Engineer: The target is a DUF3297 family protein from Burkholderiales: MNDTTPATPPTERPALPDRLSTDPRSPYHVAAVFEHAIGIRLNGKERFDVEEYCLSEGWVKVPSGKTLDRKGQPLLIQLKGKVEAFYR

The starting minibinder is: MSVREFEREVRRIVRKYGMEPEYVDVFVRLYREVGDAVFPADAIERQVREFARINGLADLLAEQ

A model of the two together, with the target as the first chain:
């Protein structure tokens, strides 16, 4: 079953996917979504540092601050909970 | 669970897997924000193991 109604009318906003990543190299990156402002809540509290989410699995991945891995990429932490995504 | 108890347990686990001690501060900061709802006491080690997997540190988990 789809996550939203199909885009039959002429709209510029795609349905928010079940899983979405800010990383353009990810197969879960949907460039059209990022043309709009989106919000993410975890357990009812909005977070502004989410780099990837999954609604069905109930997690977000957030950066661990300024700490980087050996390849110079931000370390990520998975936070489990009830995840909501929305357009502002 | 208190933040002090959380820090102690995370530090034990970080040491168990030979991880950088700086990672303890990352978990403590998040625990202060999200508390037991996201980091219940029975999930701490599982969360640290997942952190290792996400960040390319899975070789440290093989010592189990």
């Amino acid at each position: 079953m789809n996550d939203t109604t199909p885009a039959t009318p002429p709209t510029e906003r795609p349905a928010l996917p079940d899983r979405l990543s800010t990383d353009p190299r990810s197969p879960y990156h949907v460039a059209a979504v990022f043309e709009h402002a989106i919000g993410i809540r975890l357990n009812g509290k909005e977070r502004f540092d989410v780099e990837e989410y999954c609604l069905s699995e109930g997690w977000v991945k957030v950066p661990s601050g300024k700490t980087l891995d050996r390849k110079g990429q931000p370390l990520l932490i998975q936070l489990k909970g009830k995840v909501e995504a929305f357009y502002r | 669970m208190s933040v002090r108890e959380f820090e102690r347990e995370v530090r034990r686990i970080v040491r168990k897997y030979g991880m950088e001690p700086e990672y303890v501060d990352v978990f403590v900061r998040l625990y202060r924000e999200v508390g037991d709802a996201v980091f219940p006491a029975d999930a701490i080690e599982r969360q640290v193991r997942e952190f290792a997997r996400i960040n390319g540190l899975a070789d440290l988990l093989a010592e189990q």

Analyst: Every structure and effect on binding here is a computational judgment drawn from a predicted interface, not a measurement.

Engineer: Does I54Y+N55I make this a weaker binder?

Analyst: Yes, it is predicted to be far weaker. In the binder's third helix, Ile54 rests against the target's Lys61, Leu76 and Gln78, while Asn55 touches Leu75 and hydrogen-bonds to the Leu76 backbone. The mutant cannot be placed reliably. Isoleucine's side chain cannot make that bond and tyrosine may crowd the site, but either mutation could be responsible.

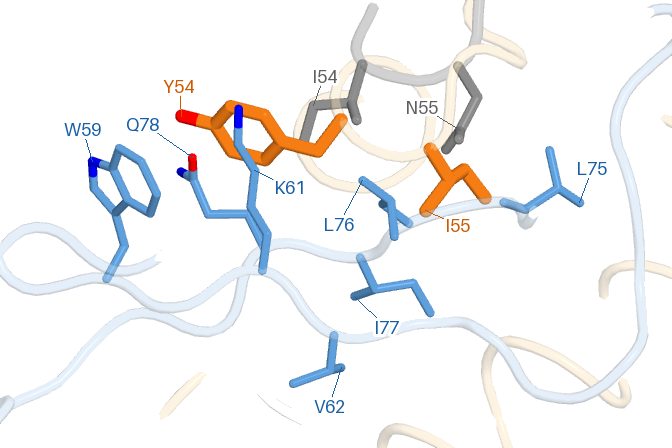
I54Y+N55I overlaid on the parent's pose near target Lys61, Leu75, Leu76 and Gln78, with old side chains gray, new ones orange and target residues blue. Dashes in these pictures mark polar contacts in a single prediction; the text counts only contacts that most of the models share.

Engineer: Does L30A improve binding, or is it a liability?

Analyst: It greatly improves predicted binding and becomes the parent. Leu30, in the second helix, lies against the target's Ile77, whereas alanine only grazes Ile77 and Leu79. The binder's Phe27 and Phe39 now reach Ile77, and its Val26 reaches the target's Thr67. The smaller side chain probably lets its neighbors settle closer.

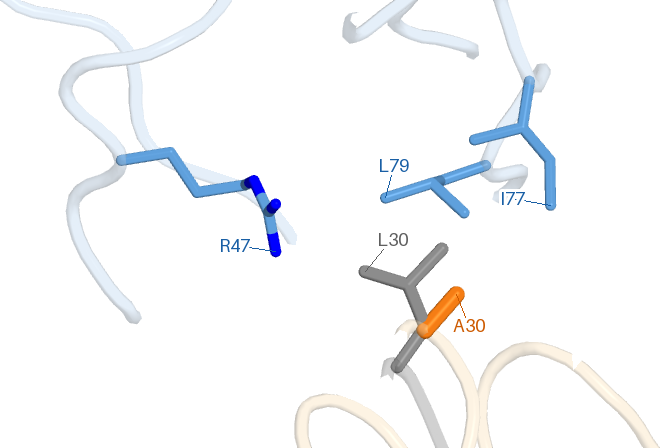
L30A beside target Arg47, Ile77 and Leu79.

Engineer: Is E50R+F51N better, worse or the same as the new parent?

Analyst: Far worse in the prediction, with no dependable binding arrangement. In the third helix, Glu50 only brushes the target's Gln78, but Phe51 covers its Leu75, Leu76 and Ile77. A small polar asparagine seems a poor match for that greasy stretch, though the charge reversal may contribute too.

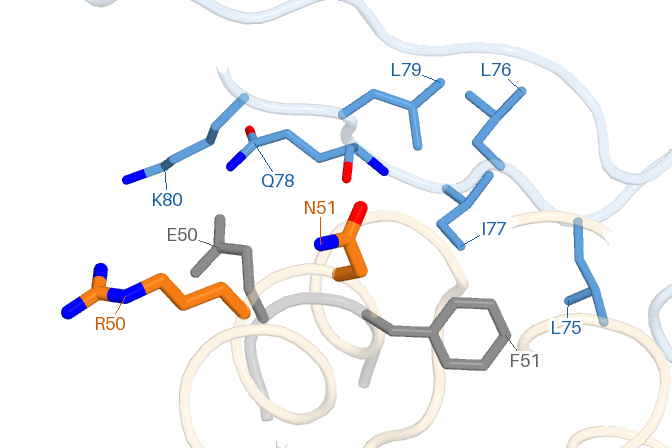
E50R+F51N superimposed on the parent's pose along target Leu75 through Lys80.

Engineer: Would Q47L+F51M weaken binding?

Analyst: Yes, the predicted loss is large, and the docking becomes uncertain. The binder's Gln47, also in the third helix, has no consistent contact to lose, while Phe51 again gives up its ring. Methionine is hydrophobic but flexible, so the target's Leu75 to Ile77 may need a broad, rigid partner. Neither mutation is tested alone, however.

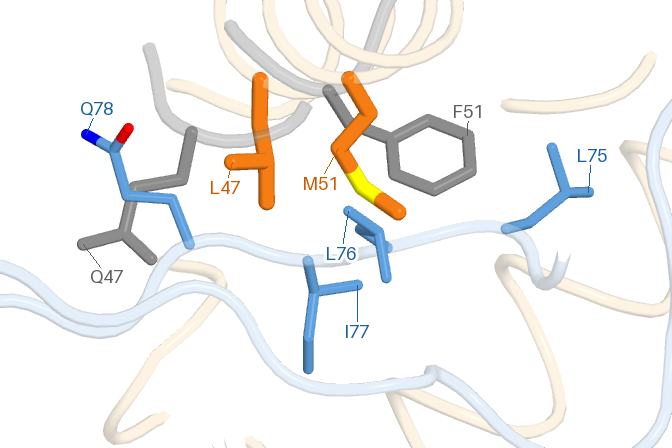
Q47L+F51M beside target Leu75, Leu76, Ile77 and Gln78.

Engineer: Is E33N a help or a liability?

Analyst: A serious liability, as modelled. Glu33 in the second helix forms a salt bridge with the target's Arg47, which asparagine replaces with a hydrogen bond. The binder's Val26 also leaves target Thr67, and its Phe39 leaves target Leu79. A shorter, neutral side chain apparently holds this arginine less well.

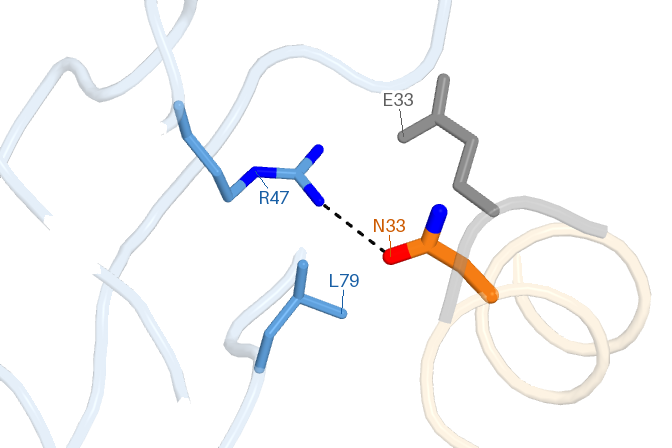
E33N with target Arg47 and Leu79.

Engineer: How does A43E compare with the parent?

Analyst: It is predicted to be worse. Ala43 sits in the loop before the binder's third helix and has no lasting contact. Glutamate just reaches the target's Lys80 but forms no salt bridge, despite the opposite charges. The contacts don't explain the decline.

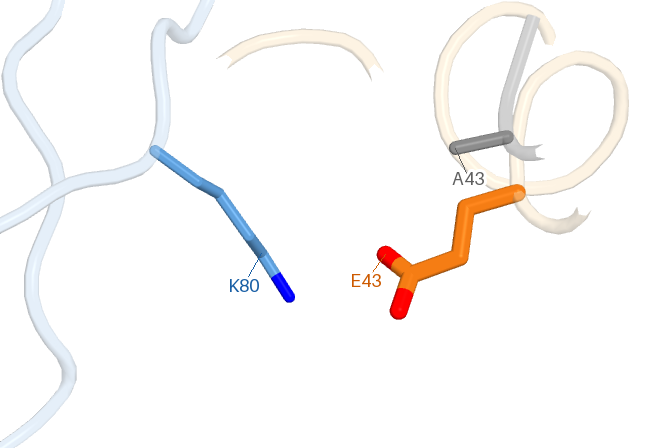
A43E near target Lys80.

Engineer: Is E33F+I54A a weaker binder?

Analyst: Yes, much weaker by prediction, and its position on the target is unresolved. Phenylalanine cannot keep Glu33's salt bridge to target Arg47, and alanine has little of the bulk that Ile54 sets against target Lys61, Leu76 and Gln78. Both losses could matter.

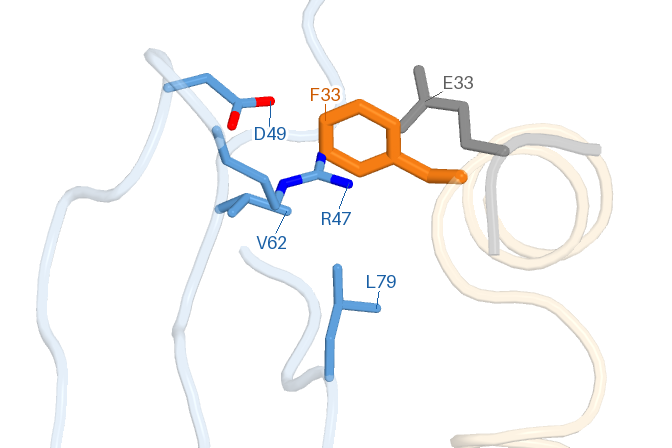
E33F laid onto the parent's pose near target Arg47, Asp49, Val62 and Leu79.

Engineer: Does V34M help or hurt?

Analyst: It hurts predicted binding badly. Val34, in the second helix, only skims the target's Arg47. Methionine extends to the target's Leu42, but the binder's Phe39 loses its contact with target Leu79. In this parent, the longer side chain may disturb the neighboring loop.

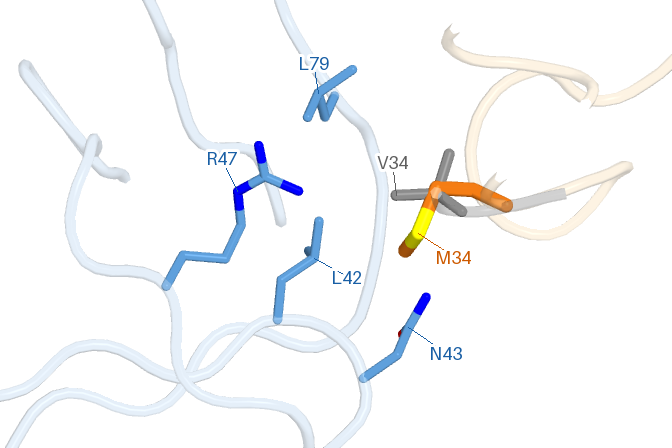
V34M among target Leu42, Asn43, Arg47 and Leu79.

Engineer: Is I54F better, worse or the same?

Analyst: Far worse, according to the prediction. Phenylalanine keeps Ile54's contacts with the target's Lys61, Leu76 and Gln78 and adds Ile77, yet the binder's Arg29 loses its hydrogen bond to the backbone of target Ser64. The ring may shift how the whole binder sits, so touching more of the target need not mean fitting it better.

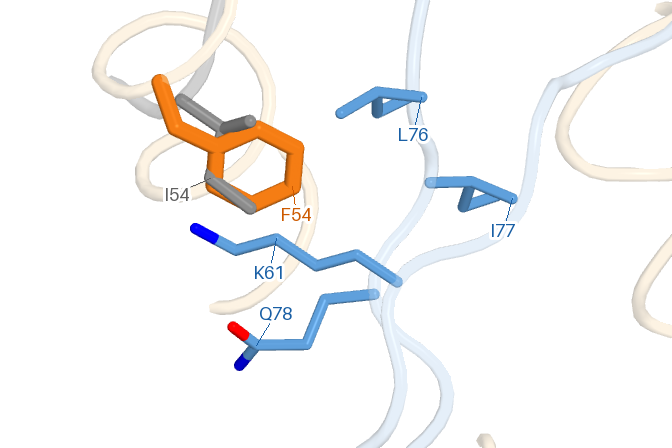
I54F against target Lys61, Leu76, Ile77 and Gln78.

Engineer: Does A37L+F39Y weaken the interaction?

Analyst: Yes, the computed drop is large. Both lie in the loop after the binder's second helix. Leucine, like Ala37, hardly meets the target's Asn43. Phe39 nestles against target Ile77 and Leu79, whereas tyrosine only brushes Gln78 and Leu79. Its hydroxyl may be unwelcome on that nonpolar patch, although A37L could share the blame.

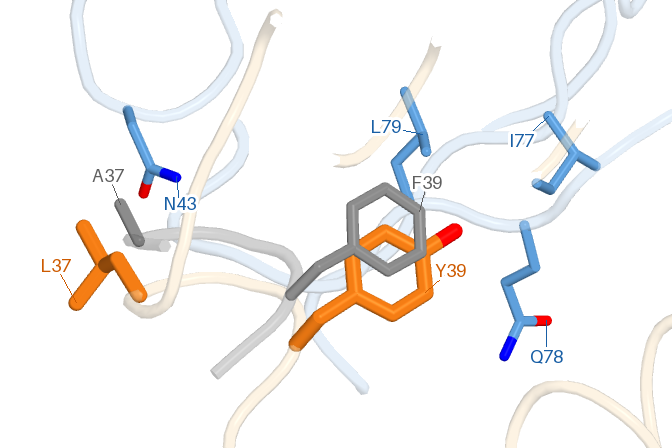
A37L+F39Y near target Asn43, Ile77, Gln78 and Leu79.

Engineer: Is V38E an improvement or a liability?

Analyst: A major predicted liability. Val38, in the same loop, leans on the target's Leu79. Glutamate instead meets its Leu42, Asn43 and Lys80, hydrogen-bonding to Asn43 and pairing backbones with Lys80. The binder's Val34 picks up target Leu79, but its Tyr23, Phe39 and Phe51 lose target Thr67, Leu79 and Ile77, respectively. The new polar contacts seem not to repay the lost aromatic packing.

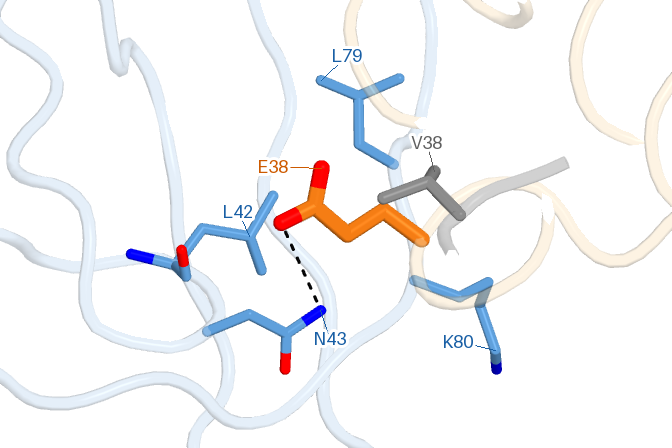
V38E with target Leu42, Asn43, Leu79 and Lys80.

Engineer: Where does R29K+V38E stand against the parent?

Analyst: It is predicted to be far worse. Lysine in the second helix fails to keep Arg29's hydrogen bond to the target's Ser64 backbone, and this time Glu38 finds no stable partner. The binder's Val34 again reaches target Leu79, while its Phe39 leaves both Ile77 and Leu79. V38E does badly alone, so the cost of R29K is unclear.

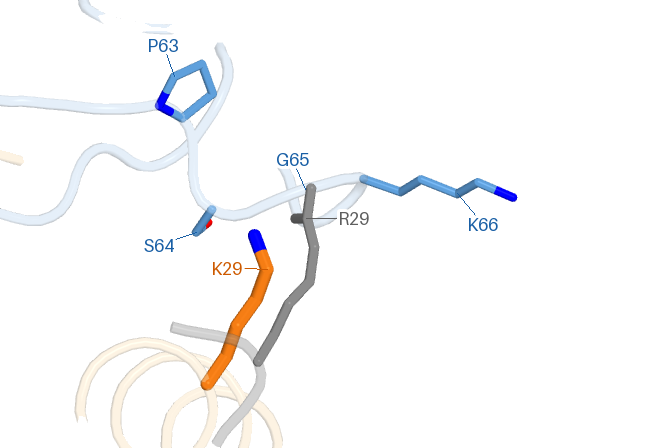
R29K beside target Pro63, Ser64, Gly65 and Lys66.

Engineer: Does F27E+R29K make a weaker binder?

Analyst: Yes, the expected binding is far weaker, and no trustworthy complex emerges. Phe27 in the second helix rests on the target's Ile77, where a charged glutamate is plausibly a poor substitute. Arg29, which bonds to target Ser64, is replaced too, so the effects cannot be separated.

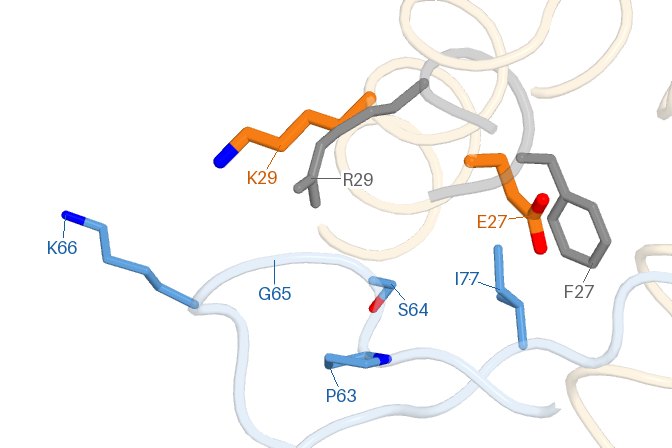
F27E+R29K near target Pro63 through Lys66 and Ile77.

Engineer: Does D25R+V38A improve binding or set it back?

Analyst: It improves predicted binding and is carried forward as the parent. Position 25, in the second helix, makes no persistent contact with either side chain. Ala38 keeps valine's contact with the target's Leu79 and adds a backbone-to-backbone hydrogen bond with its Lys80. The binder's Val34 now meets Leu79, its Pro40 meets Lys80, and its Gln47 bonds to the backbone of target Gln78. In exchange, binder Tyr23 leaves target Thr67, and binder Val26 leaves target Ser64 and Ile77. Alanine may let the loop approach the target's strand without glutamate's disruption, but D25R could also contribute.

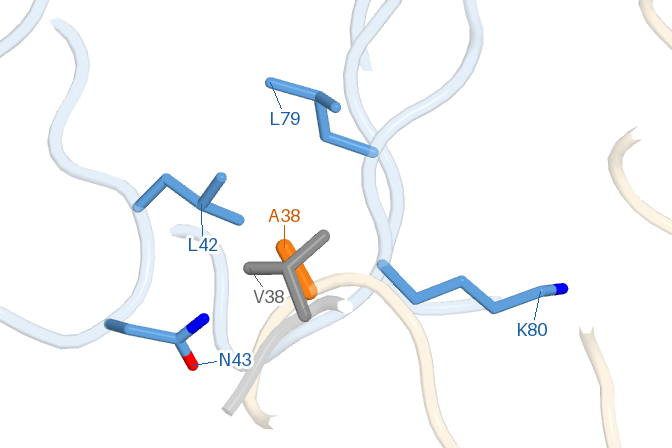
V38A with target Leu42, Asn43, Leu79 and Lys80.

Engineer: Is R29E+A43E better, worse or the same as this parent?

Analyst: About the same in the prediction, so the parent stays. The binder's Arg29 now only grazes target Ser64 and Thr67, and glutamate there makes no regular contact. Glu43 lies against target Lys80, which Ala43 merely brushes. Arg29 seems dispensable here, unless the two mutations offset each other.

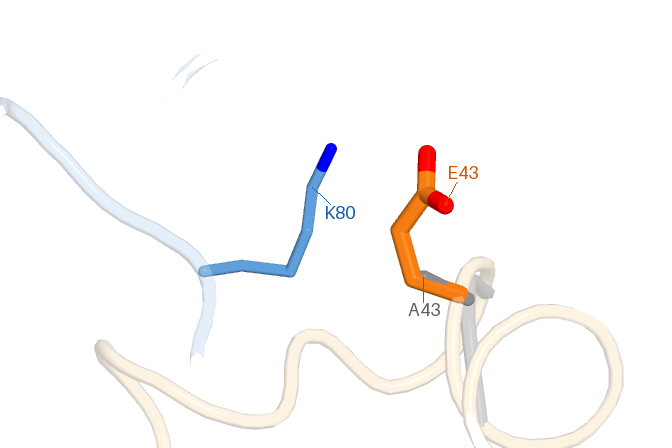
A43E beside target Lys80.

Engineer: Is E22R any weaker?

Analyst: Not weaker, just roughly equivalent as computed, and it isn't kept. Glu22, early in the second helix, scarcely touches the target's Thr67. Arginine reaches the backbone of target Leu68 with a hydrogen bond. A bond from a flexible side chain at the rim may offer little over bonding to water.

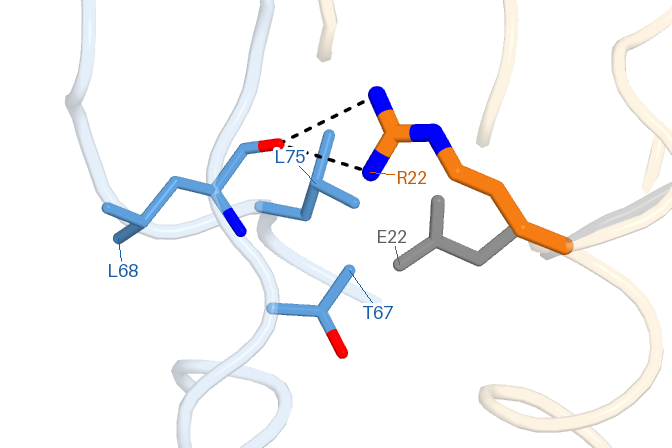
E22R near target Thr67, Leu68 and Leu75.

Engineer: Is V34M+A43E a gain or a liability?

Analyst: Neither; it is predicted to be about neutral, leaving the parent in place. Met34 sits on the target's Leu79 as Val34 does, and Glu43 again lies against its Lys80. Each mutation alone hurts the earlier parent, so their effects seem to depend on context, perhaps on how the binder's loop is seated.

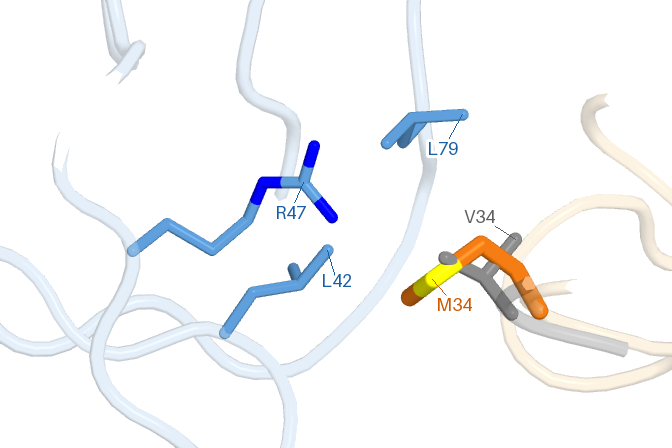
V34M beside target Leu42, Arg47 and Leu79.

Engineer: How does E22R+L57M compare with the parent?

Analyst: The prediction is far worse. Arg22 again trades a faint touch on target Thr67 for a bond to the target's Leu68 backbone. Leu57, in the fourth helix, has no sustained contact, and methionine only skims target Arg70. Since E22R alone is neutral, suspicion falls on L57M or the combination, though the contacts show no cause.

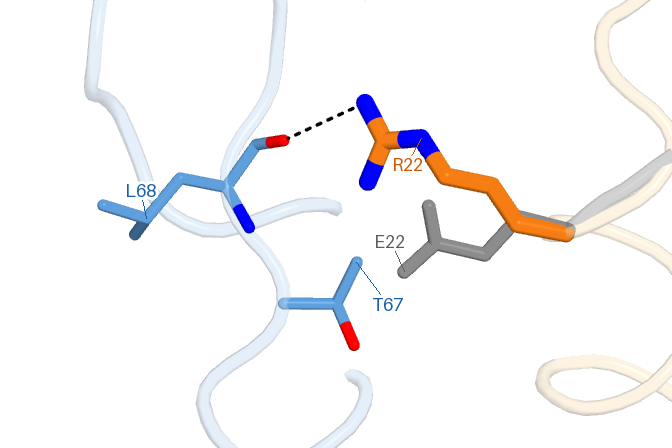
E22R with target Thr67 and Leu68.

Engineer: Which design is best overall?

Analyst: The one carrying D25R+L30A+V38A, with a confidently modelled interface and predicted binding far better than the starting design's: MSVREFEREVRRIVRKYGMEPEYVRVFVRAYREVGDAAFPADAIERQVREFARINGLADLLAEQ

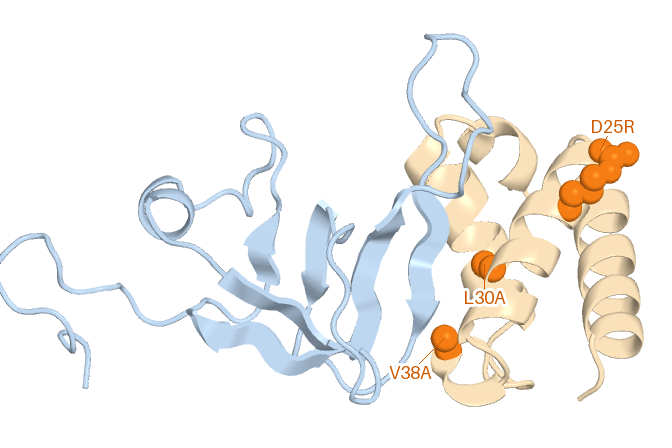
The final complex, with the target pale blue, the binder pale orange and side chains that differ from the start as orange spheres.

Engineer: What does this target want from a binder?

Analyst: The predictions favor close hydrophobic cover over the target's Leu75, Leu76, Ile77 and Leu79. The binder supplies it with phenylalanines at 27, 39 and 51, supported by Tyr23, Val34 and Ile54. Small alanines at 30 and 38 appear to leave room for that fit.

Around this patch, they favor an acid at binder position 33 for the target's Arg47, and the final model also pairs binder Glu50 with target Lys61. The target's backbone offers hydrogen bonds at Leu76, Gln78 and Lys80, taken by the binder's Asn55, Gln47 and Ala38 backbone, while binder Pro40 rests against Lys80.

The predictions argue against an aromatic ring at binder position 54, glutamate at 38 and removing the charge at 33. Replacing the phenylalanines or Leu57 also looks risky, though that evidence comes from paired mutations. Added contacts at the rim bring no predicted gain, and mutants that pull the binder's Phe39 off the target's Leu79 consistently fare much worse.